# Side-chain preferences of a minibinder against a DUF4268 domain

The starting design was a helical minibinder of 64 residues, modelled with its first two helices against a DUF4268 domain-containing protein from Crocinitomicaceae. All structures and binding effects described here were predicted by computation, and none was measured in an experiment.

Starting design: MARRSKYSEKRREKYFFAFMKSLVNSASKLSPERVLSKILLFMDFLDMSPEEFAEYLKKFLEEQ

Target: MLSKEERKLMNQVFWTRFKEQAGIFKGENGNKINWVNYPTRLKPLYIRLTVDKTCARFSIEIQDKDEGIRDIIWEQMIELKKVLETEMGTYGEWEKIQFNLSNQPISRISWIKEDINIYHKEDHQKAYDFLIDTLRRFDRFYNTYGDILIGLVK

This is the structural model for those sequences.
Amino acid sequence: MLSKEERKLMNQVFWTRFKEQAGIFKGENGNKINWVNYPTRLKPLYIRLTVDKTCARFSIEIQDKDEGIRDIIWEQMIELKKVLETEMGTYGEWEKIQFNLSNQPISRISWIKEDINIYHKEDHQKAYDFLIDTLRRFDRFYNTYGDILIGLVK
Amino acid sequence: MARRSKYSEKRREKYFFAFMKSLVNSASKLSPERVLSKILLFMDFLDMSPEEFAEYLKKFLEEQ
């Protein structure tokens, strides 16, 4: 029912308002964080936020052409699994072999809020709450353990 | 007797130093309850006793 232009506008509005709400919060260390593009300080490691017609998803993505680099980081994440899931508050979806939207090979660990449609305005606040809470939990984990991941590839 | 740990002494030390550097950088911004929670989760992660924690802490401080 929504036109292509209406869908594009709703998407833009969604992420603009997300950035406004997330911007209230600082990292665990009191630092300002670009929550939309979380700074992992590790090139192969990305935090991806997606909201579509079915869900909101927070993902830790390991992306590099070199499978060896992806495997090193993946195995480190597996070692930290209990700690990560404790900080995140629940079990994640662990996918060692997956492909991103650009069809590039990745490893991915996700937390998902079901029954969210980005084109339903009544769902937006639920998505913001989920994404912001999940990001803040990840930041708590990453402040403690991120340097270990960074040390492995440097 | 010392059966245990899934983690070598070198690996536990590496984790401890990273943990302590993170904690030092953040402790003034954290509630005491959050600091304790981080310590307890870390110790559980590595099967680390309070005595072992103290030994690693001493080593960390000597190297700063």

On binder helix 1, Y15, A18, F19 and S22 lay along the target helix bearing N143, T144, Y145 and I148. On helix 2, L41, F42 and F45 covered a largely nonpolar patch around target L80, V83 and Y145, while R34 and K38 formed salt bridges with target E28. Every mutant was made from the running best binder and compared with it.

## The two contact helices and their connecting loop

S26N+R34N was predicted to be strongly deleterious. Binder S26 had only grazed target N29, but R34 had paired with target E28 and E87. Asparagine is shorter and uncharged, so loss of those salt bridges was a plausible cause, although the mutant could not be placed reliably.

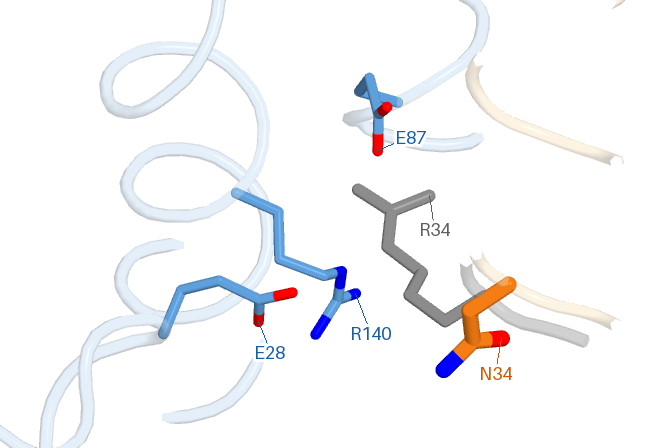
R34N is shown with the old side chain in gray, the new one in orange and target E28, E87 and R140 in blue. In every panel, a dashed line is a polar contact in that particular model; the text follows the consensus of the predictions, so the two can differ.

With A18Y+F19Y+F45Y, predicted affinity fell sharply, and no dependable complex emerged. Binder A18 had rested on target I148, F19 on target T144, and F45 against target E79, L80, V83 and Y145. These sites may have lacked room for extra bulk or partners for new hydroxyl groups.

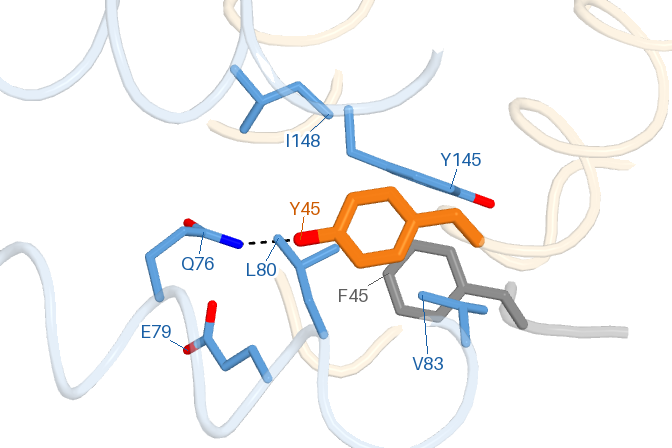
F45Y is shown among target E79, L80, V83 and Y145.

R3S+S22N+F45Y was also expected to be a much weaker binder, with an uncertain position on the target. Binder R3 had made no lasting contact, whereas S22 had hydrogen-bonded to the backbone of target N143. The recurrence of F45Y suggested that a hydroxyl suited the nonpolar patch poorly.

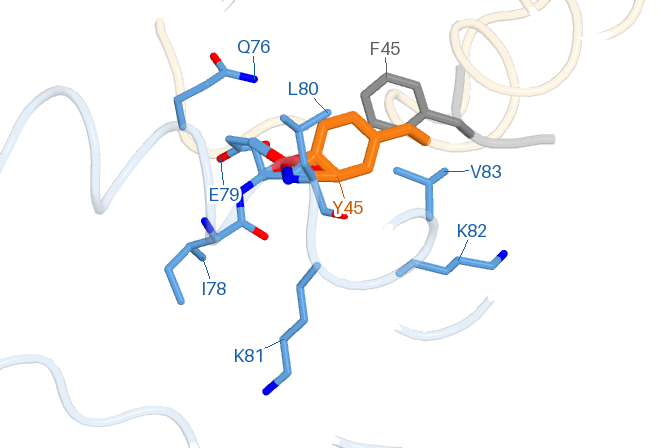
F45Y appears beside target Q76, E79, L80 and V83.

S22N+S26G+L30R lowered predicted affinity greatly and left the binding mode unresolved. Besides changing the residue facing target N143, it put glycine, which favors helices poorly, into helix 1 and replaced the leucine lying against target E28. Any of these could have contributed.

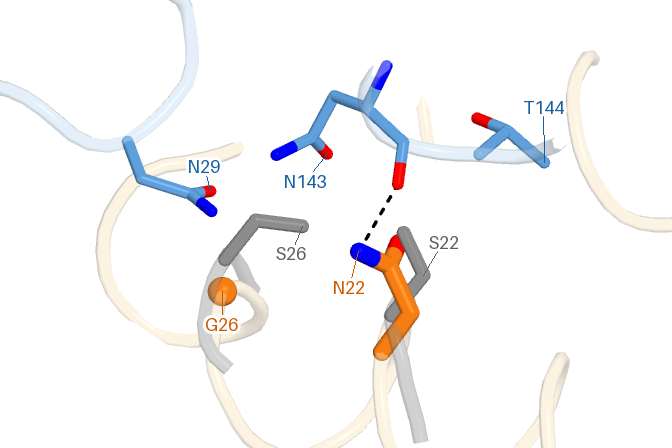
S22N and S26G are drawn with target N29, N143 and T144.

For Y15H+L30R+R34H, the prediction was again strongly deleterious, with no trustworthy placement. Binder Y15 had hydrogen-bonded to target Q76 and E79 while touching target L80, Y145 and I148. Histidine, smaller and mostly neutral, probably reproduced neither that packing nor the salt bridges of binder R34.

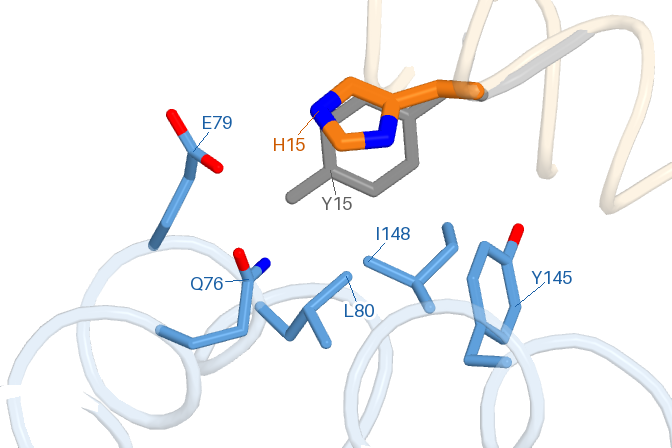
Y15H is overlaid on the earlier pose, near target Q76, E79, Y145 and I148.

Predicted affinity rose with A18L+S22N+K29H, which became the running best. Binder L18 reached target D147 as well as I148. N22 retained the bond to the target N143 backbone and added one to target D147, while H29 bonded to the backbone of target N29 and touched the neighboring G30. The longer side chains at positions 18 and 22 may have spanned the gap better, though no mutation was tested alone. Elsewhere, binder Y7 and K38 gained hydrogen bonds to target Q76 and the R140 backbone, respectively, and binder Y7, R11 and Y15 lost interactions with target E79.

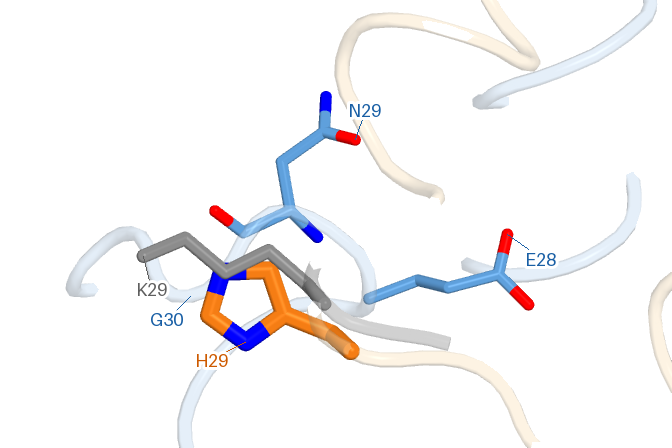
K29H is shown with target E28, N29 and G30.

## The center of the interface

F19L+K38Y+F45V was expected to bind far more weakly than the new running best and had no well-defined orientation. Binder K38 had formed a salt bridge with target E28 and hydrogen bonds to target T144 and the R140 backbone. Tyrosine removed its charge, while the smaller residues at positions 19 and 45 probably covered less of target T144 and the nonpolar patch.

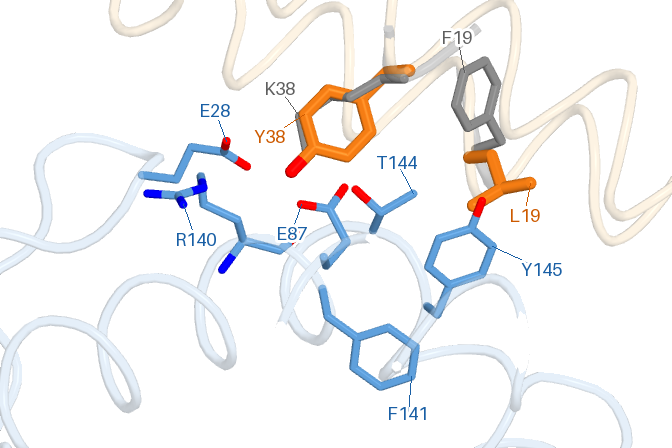
K38Y and F19L are superimposed on the earlier pose, with target E28, R140, T144 and Y145.

L18D+F19K brought a steep fall in predicted affinity, and no reliable complex was obtained. Binder L18 and F19 had covered target D147, I148 and T144. Burying charges there would be costly, and the new aspartate may also have been repelled by target D147.

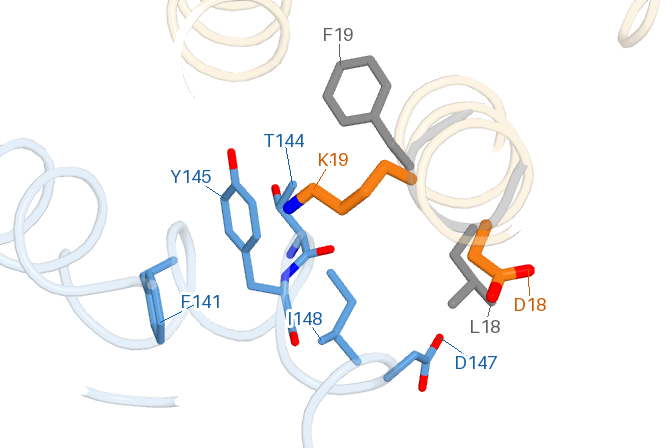
L18D and F19K are overlaid on the earlier pose, beside target T144, D147 and I148.

N22D+L41Y was predicted to be highly deleterious, and the binder moved to another surface. Binder D22 now lay against target W94, E95 and K96, bonding to the K96 backbone, while Y41 merely brushed target Q98. The original site may have been disfavored by an acid facing target D147, or by a bulky ring where leucine had fitted against target V83, T86 and E87.

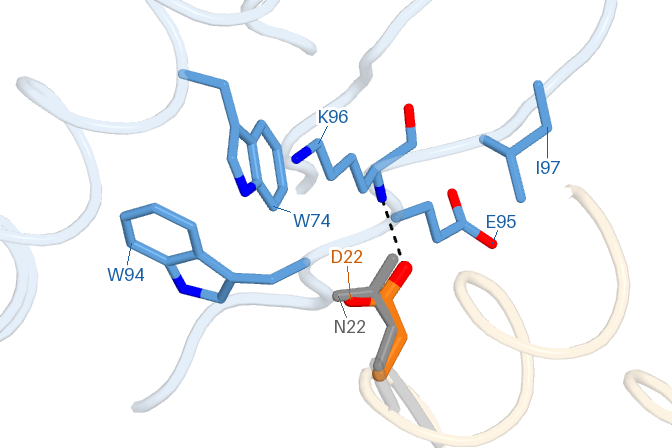
N22D is shown near target W94, E95 and K96, with the old binder laid onto the new pose.

## The periphery and the helix 2 contacts

R3S+F60W was predicted to be beneficial and was carried forward. Neither position touched the target consistently before or after, so direct contacts did not explain the gain. Elsewhere, binder Y7 regained contact with target E79, S26 bonded to target N143 and R34 leaned on target R140, while binder N22 and K38 lost their bonds to the target backbone. With R3S and S22N both now tolerated, F45Y became the likeliest liability in the earlier R3S+S22N+F45Y.

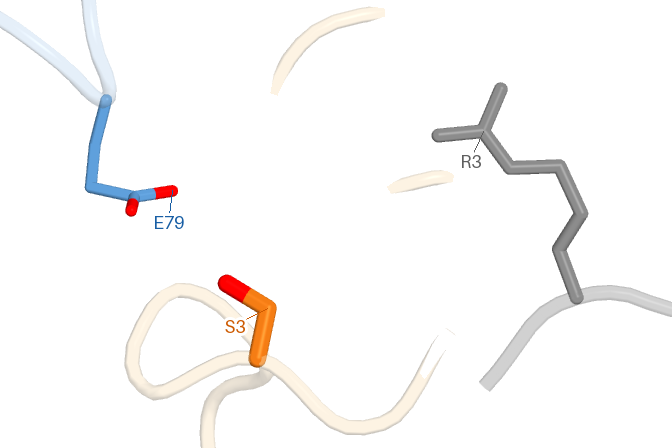
R3S is drawn with target E79, the old binder being laid onto the new pose.

Predicted affinity dropped steeply with F17N+L30I+K38L, for which no convincing arrangement was found. Binder F17 had no stable target contact, and L30I was a conservative change beside target E28. Suspicion therefore fell mainly on K38L, since leucine can neither pair with target E28 nor donate a side-chain hydrogen bond to target T144.

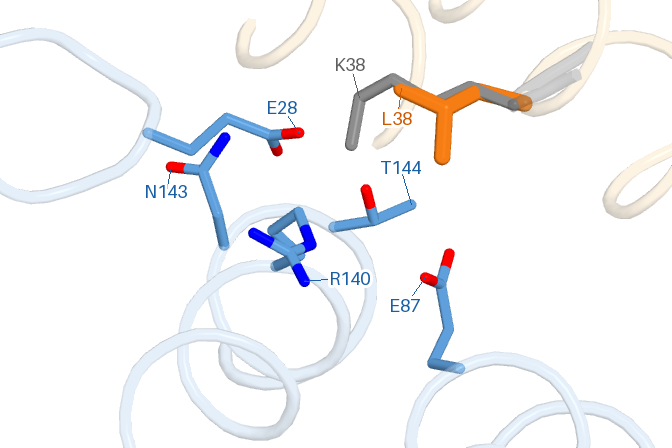
K38L is superimposed on the earlier pose, among target E28, R140 and T144.

Y7L+K14L+D44Q was expected to be a weaker binder. Binder L7 still touched target E79 but lacked tyrosine's hydrogen bond to target Q76, and Q44 lost the salt bridge with target K82. These losses apparently outweighed new packing between binder L14 and target I148 and a new bond from binder N22 to the target T144 backbone.

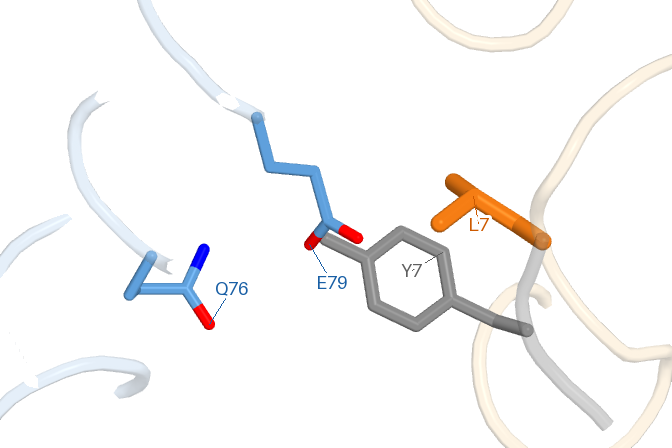
Y7L is shown beside target Q76 and E79.

R34Y+F45N had a large deleterious effect in the prediction and left the placement uncertain. Tyrosine could not replace arginine's salt bridges to target E28 and E87, even though it removed a positive charge near target R140. Asparagine probably offered little to target L80, V83 and Y145, which the phenylalanine ring had covered.

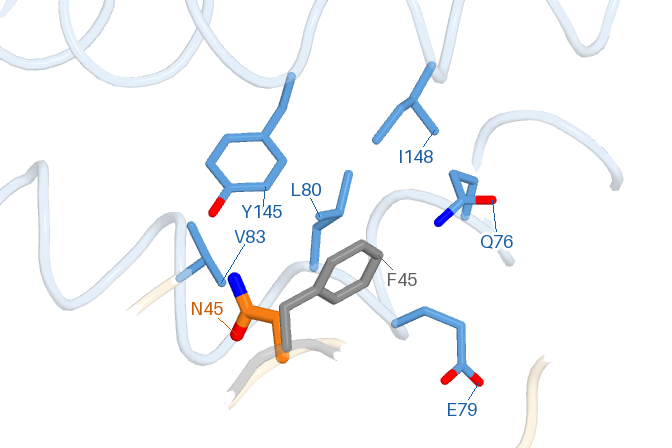
F45N is overlaid on the earlier pose, with target L80, V83 and Y145.

## Helix 1 and the target's C-terminal helix

R11K+Y15I+N25K raised predicted affinity and became the running best. Binder I15 gave up tyrosine's hydrogen bond to target Q76 but packed against target L152 as well as I148. K11 came into light contact with target L152, and K25, like the asparagine before it, only skimmed target N29. Binder Y7 shifted its packing from target E79 to L152, K14 bonded to the target G151 backbone, and N22 exchanged its bond to target D147 for one to the T144 backbone. Better nonpolar coverage around target L152 was a reasonable explanation, although the mutations were not separated.

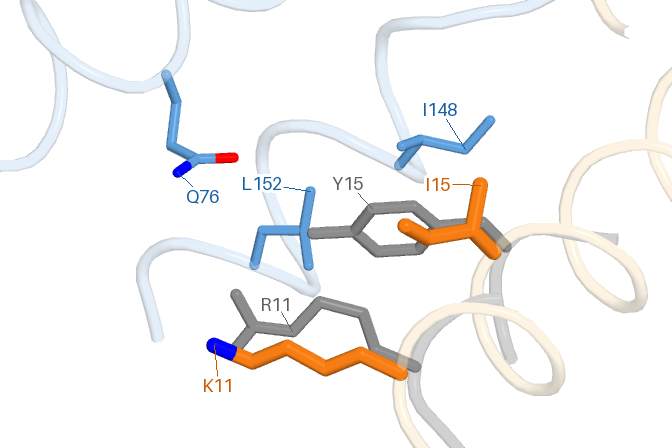
Y15I and R11K are drawn with target Q76, I148 and L152.

L18F+F19Y+N22S was expected to be a far weaker binder. Binder F18 added contact with target G151, and Y19 with target Y145 and I148, while S22 touched target T144 without asparagine's backbone hydrogen bond. The contacts did not readily explain so large a loss, and broader contact evidently did not guarantee a better fit.

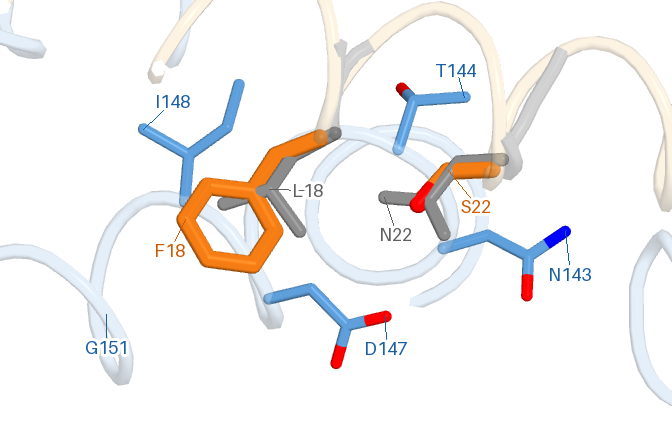
L18F and N22S appear with target T144, D147, I148 and G151.

With Y7D+F19H+K25R, predicted affinity fell heavily and the binder could not be positioned with confidence. Aspartate removed the ring that had reached target Q76 and L152 and brought an acid near target E79. Histidine may also have been too polar to replace phenylalanine against target T144, whereas K25R altered only a marginal contact.

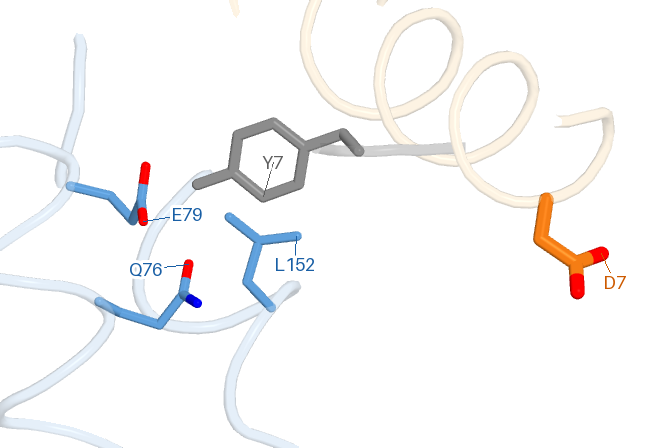
Y7D is laid onto the earlier pose, beside target Q76, E79 and L152.

R4E+I15N+K38R was predicted to be severely deleterious, again without a dependable complex. Binder R4 had no persistent partner, but I15N placed a polar amide where isoleucine had met target I148 and L152. Arginine preserved the charge at position 38, yet its broader head may have fitted poorly among target E28, R140 and T144.

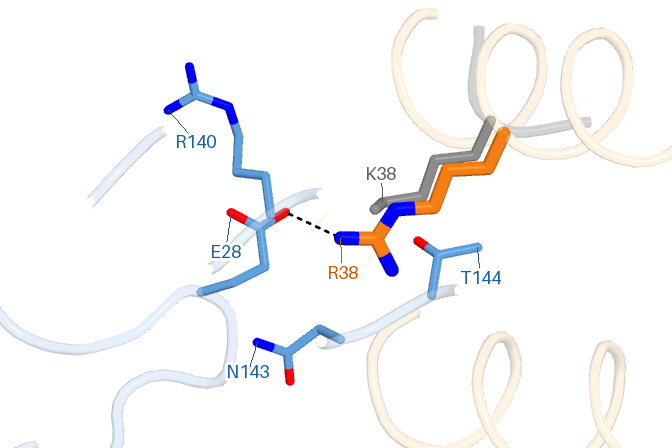
K38R is shown among target E28, R140, N143 and T144.

## The interface as a whole

The best design combined A18L+S22N+K29H, R3S+F60W and R11K+Y15I+N25K. It was expected to be a much stronger binder than the starting design, and its interface was modelled with confidence.

Final design: MASRSKYSEKKREKIFFLFMKNLVKSASHLSPERVLSKILLFMDFLDMSPEEFAEYLKKWLEEQ

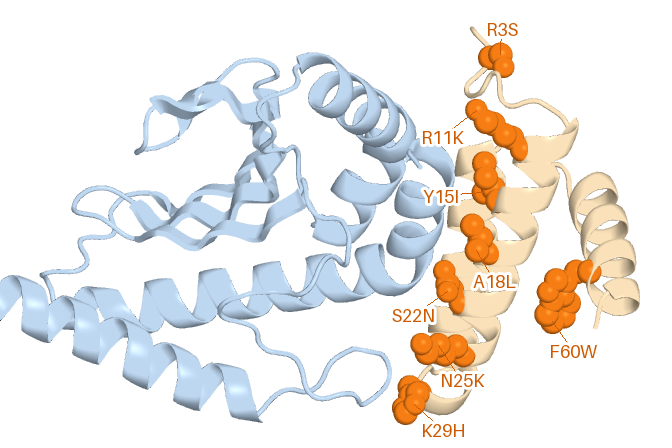
The final complex is shown with the target in pale blue, the binder in pale orange and side chains that differ from the start as orange spheres.

On helix 2, the predictions favored positive charges beside a nonpolar face. Binder R34 paired with target E28 and E87, and K38 with target E28 and T144. Binder L41, F42 and F45 covered the patch around target L80, V83 and Y145, with binder D44 meeting target K82 at its edge.

On helix 1, they favored medium-sized aliphatic residues at positions 15 and 18 for the surface around target I148 and L152, and phenylalanine at 19 against target T144. Binder Y7, N22 and H29 supplied hydrogen bonds around this core, and L30 rested on target E28.

The predictions disfavored every mutant that replaced binder F19, L30, R34, K38 or F45, even conservatively. They also disfavored mutants with histidine or asparagine at 15, an aromatic ring at 18, or an acid at 7, 18 or 22, near acidic target residues. Because mutations always came in groups, these preferences remained inferences about individual positions.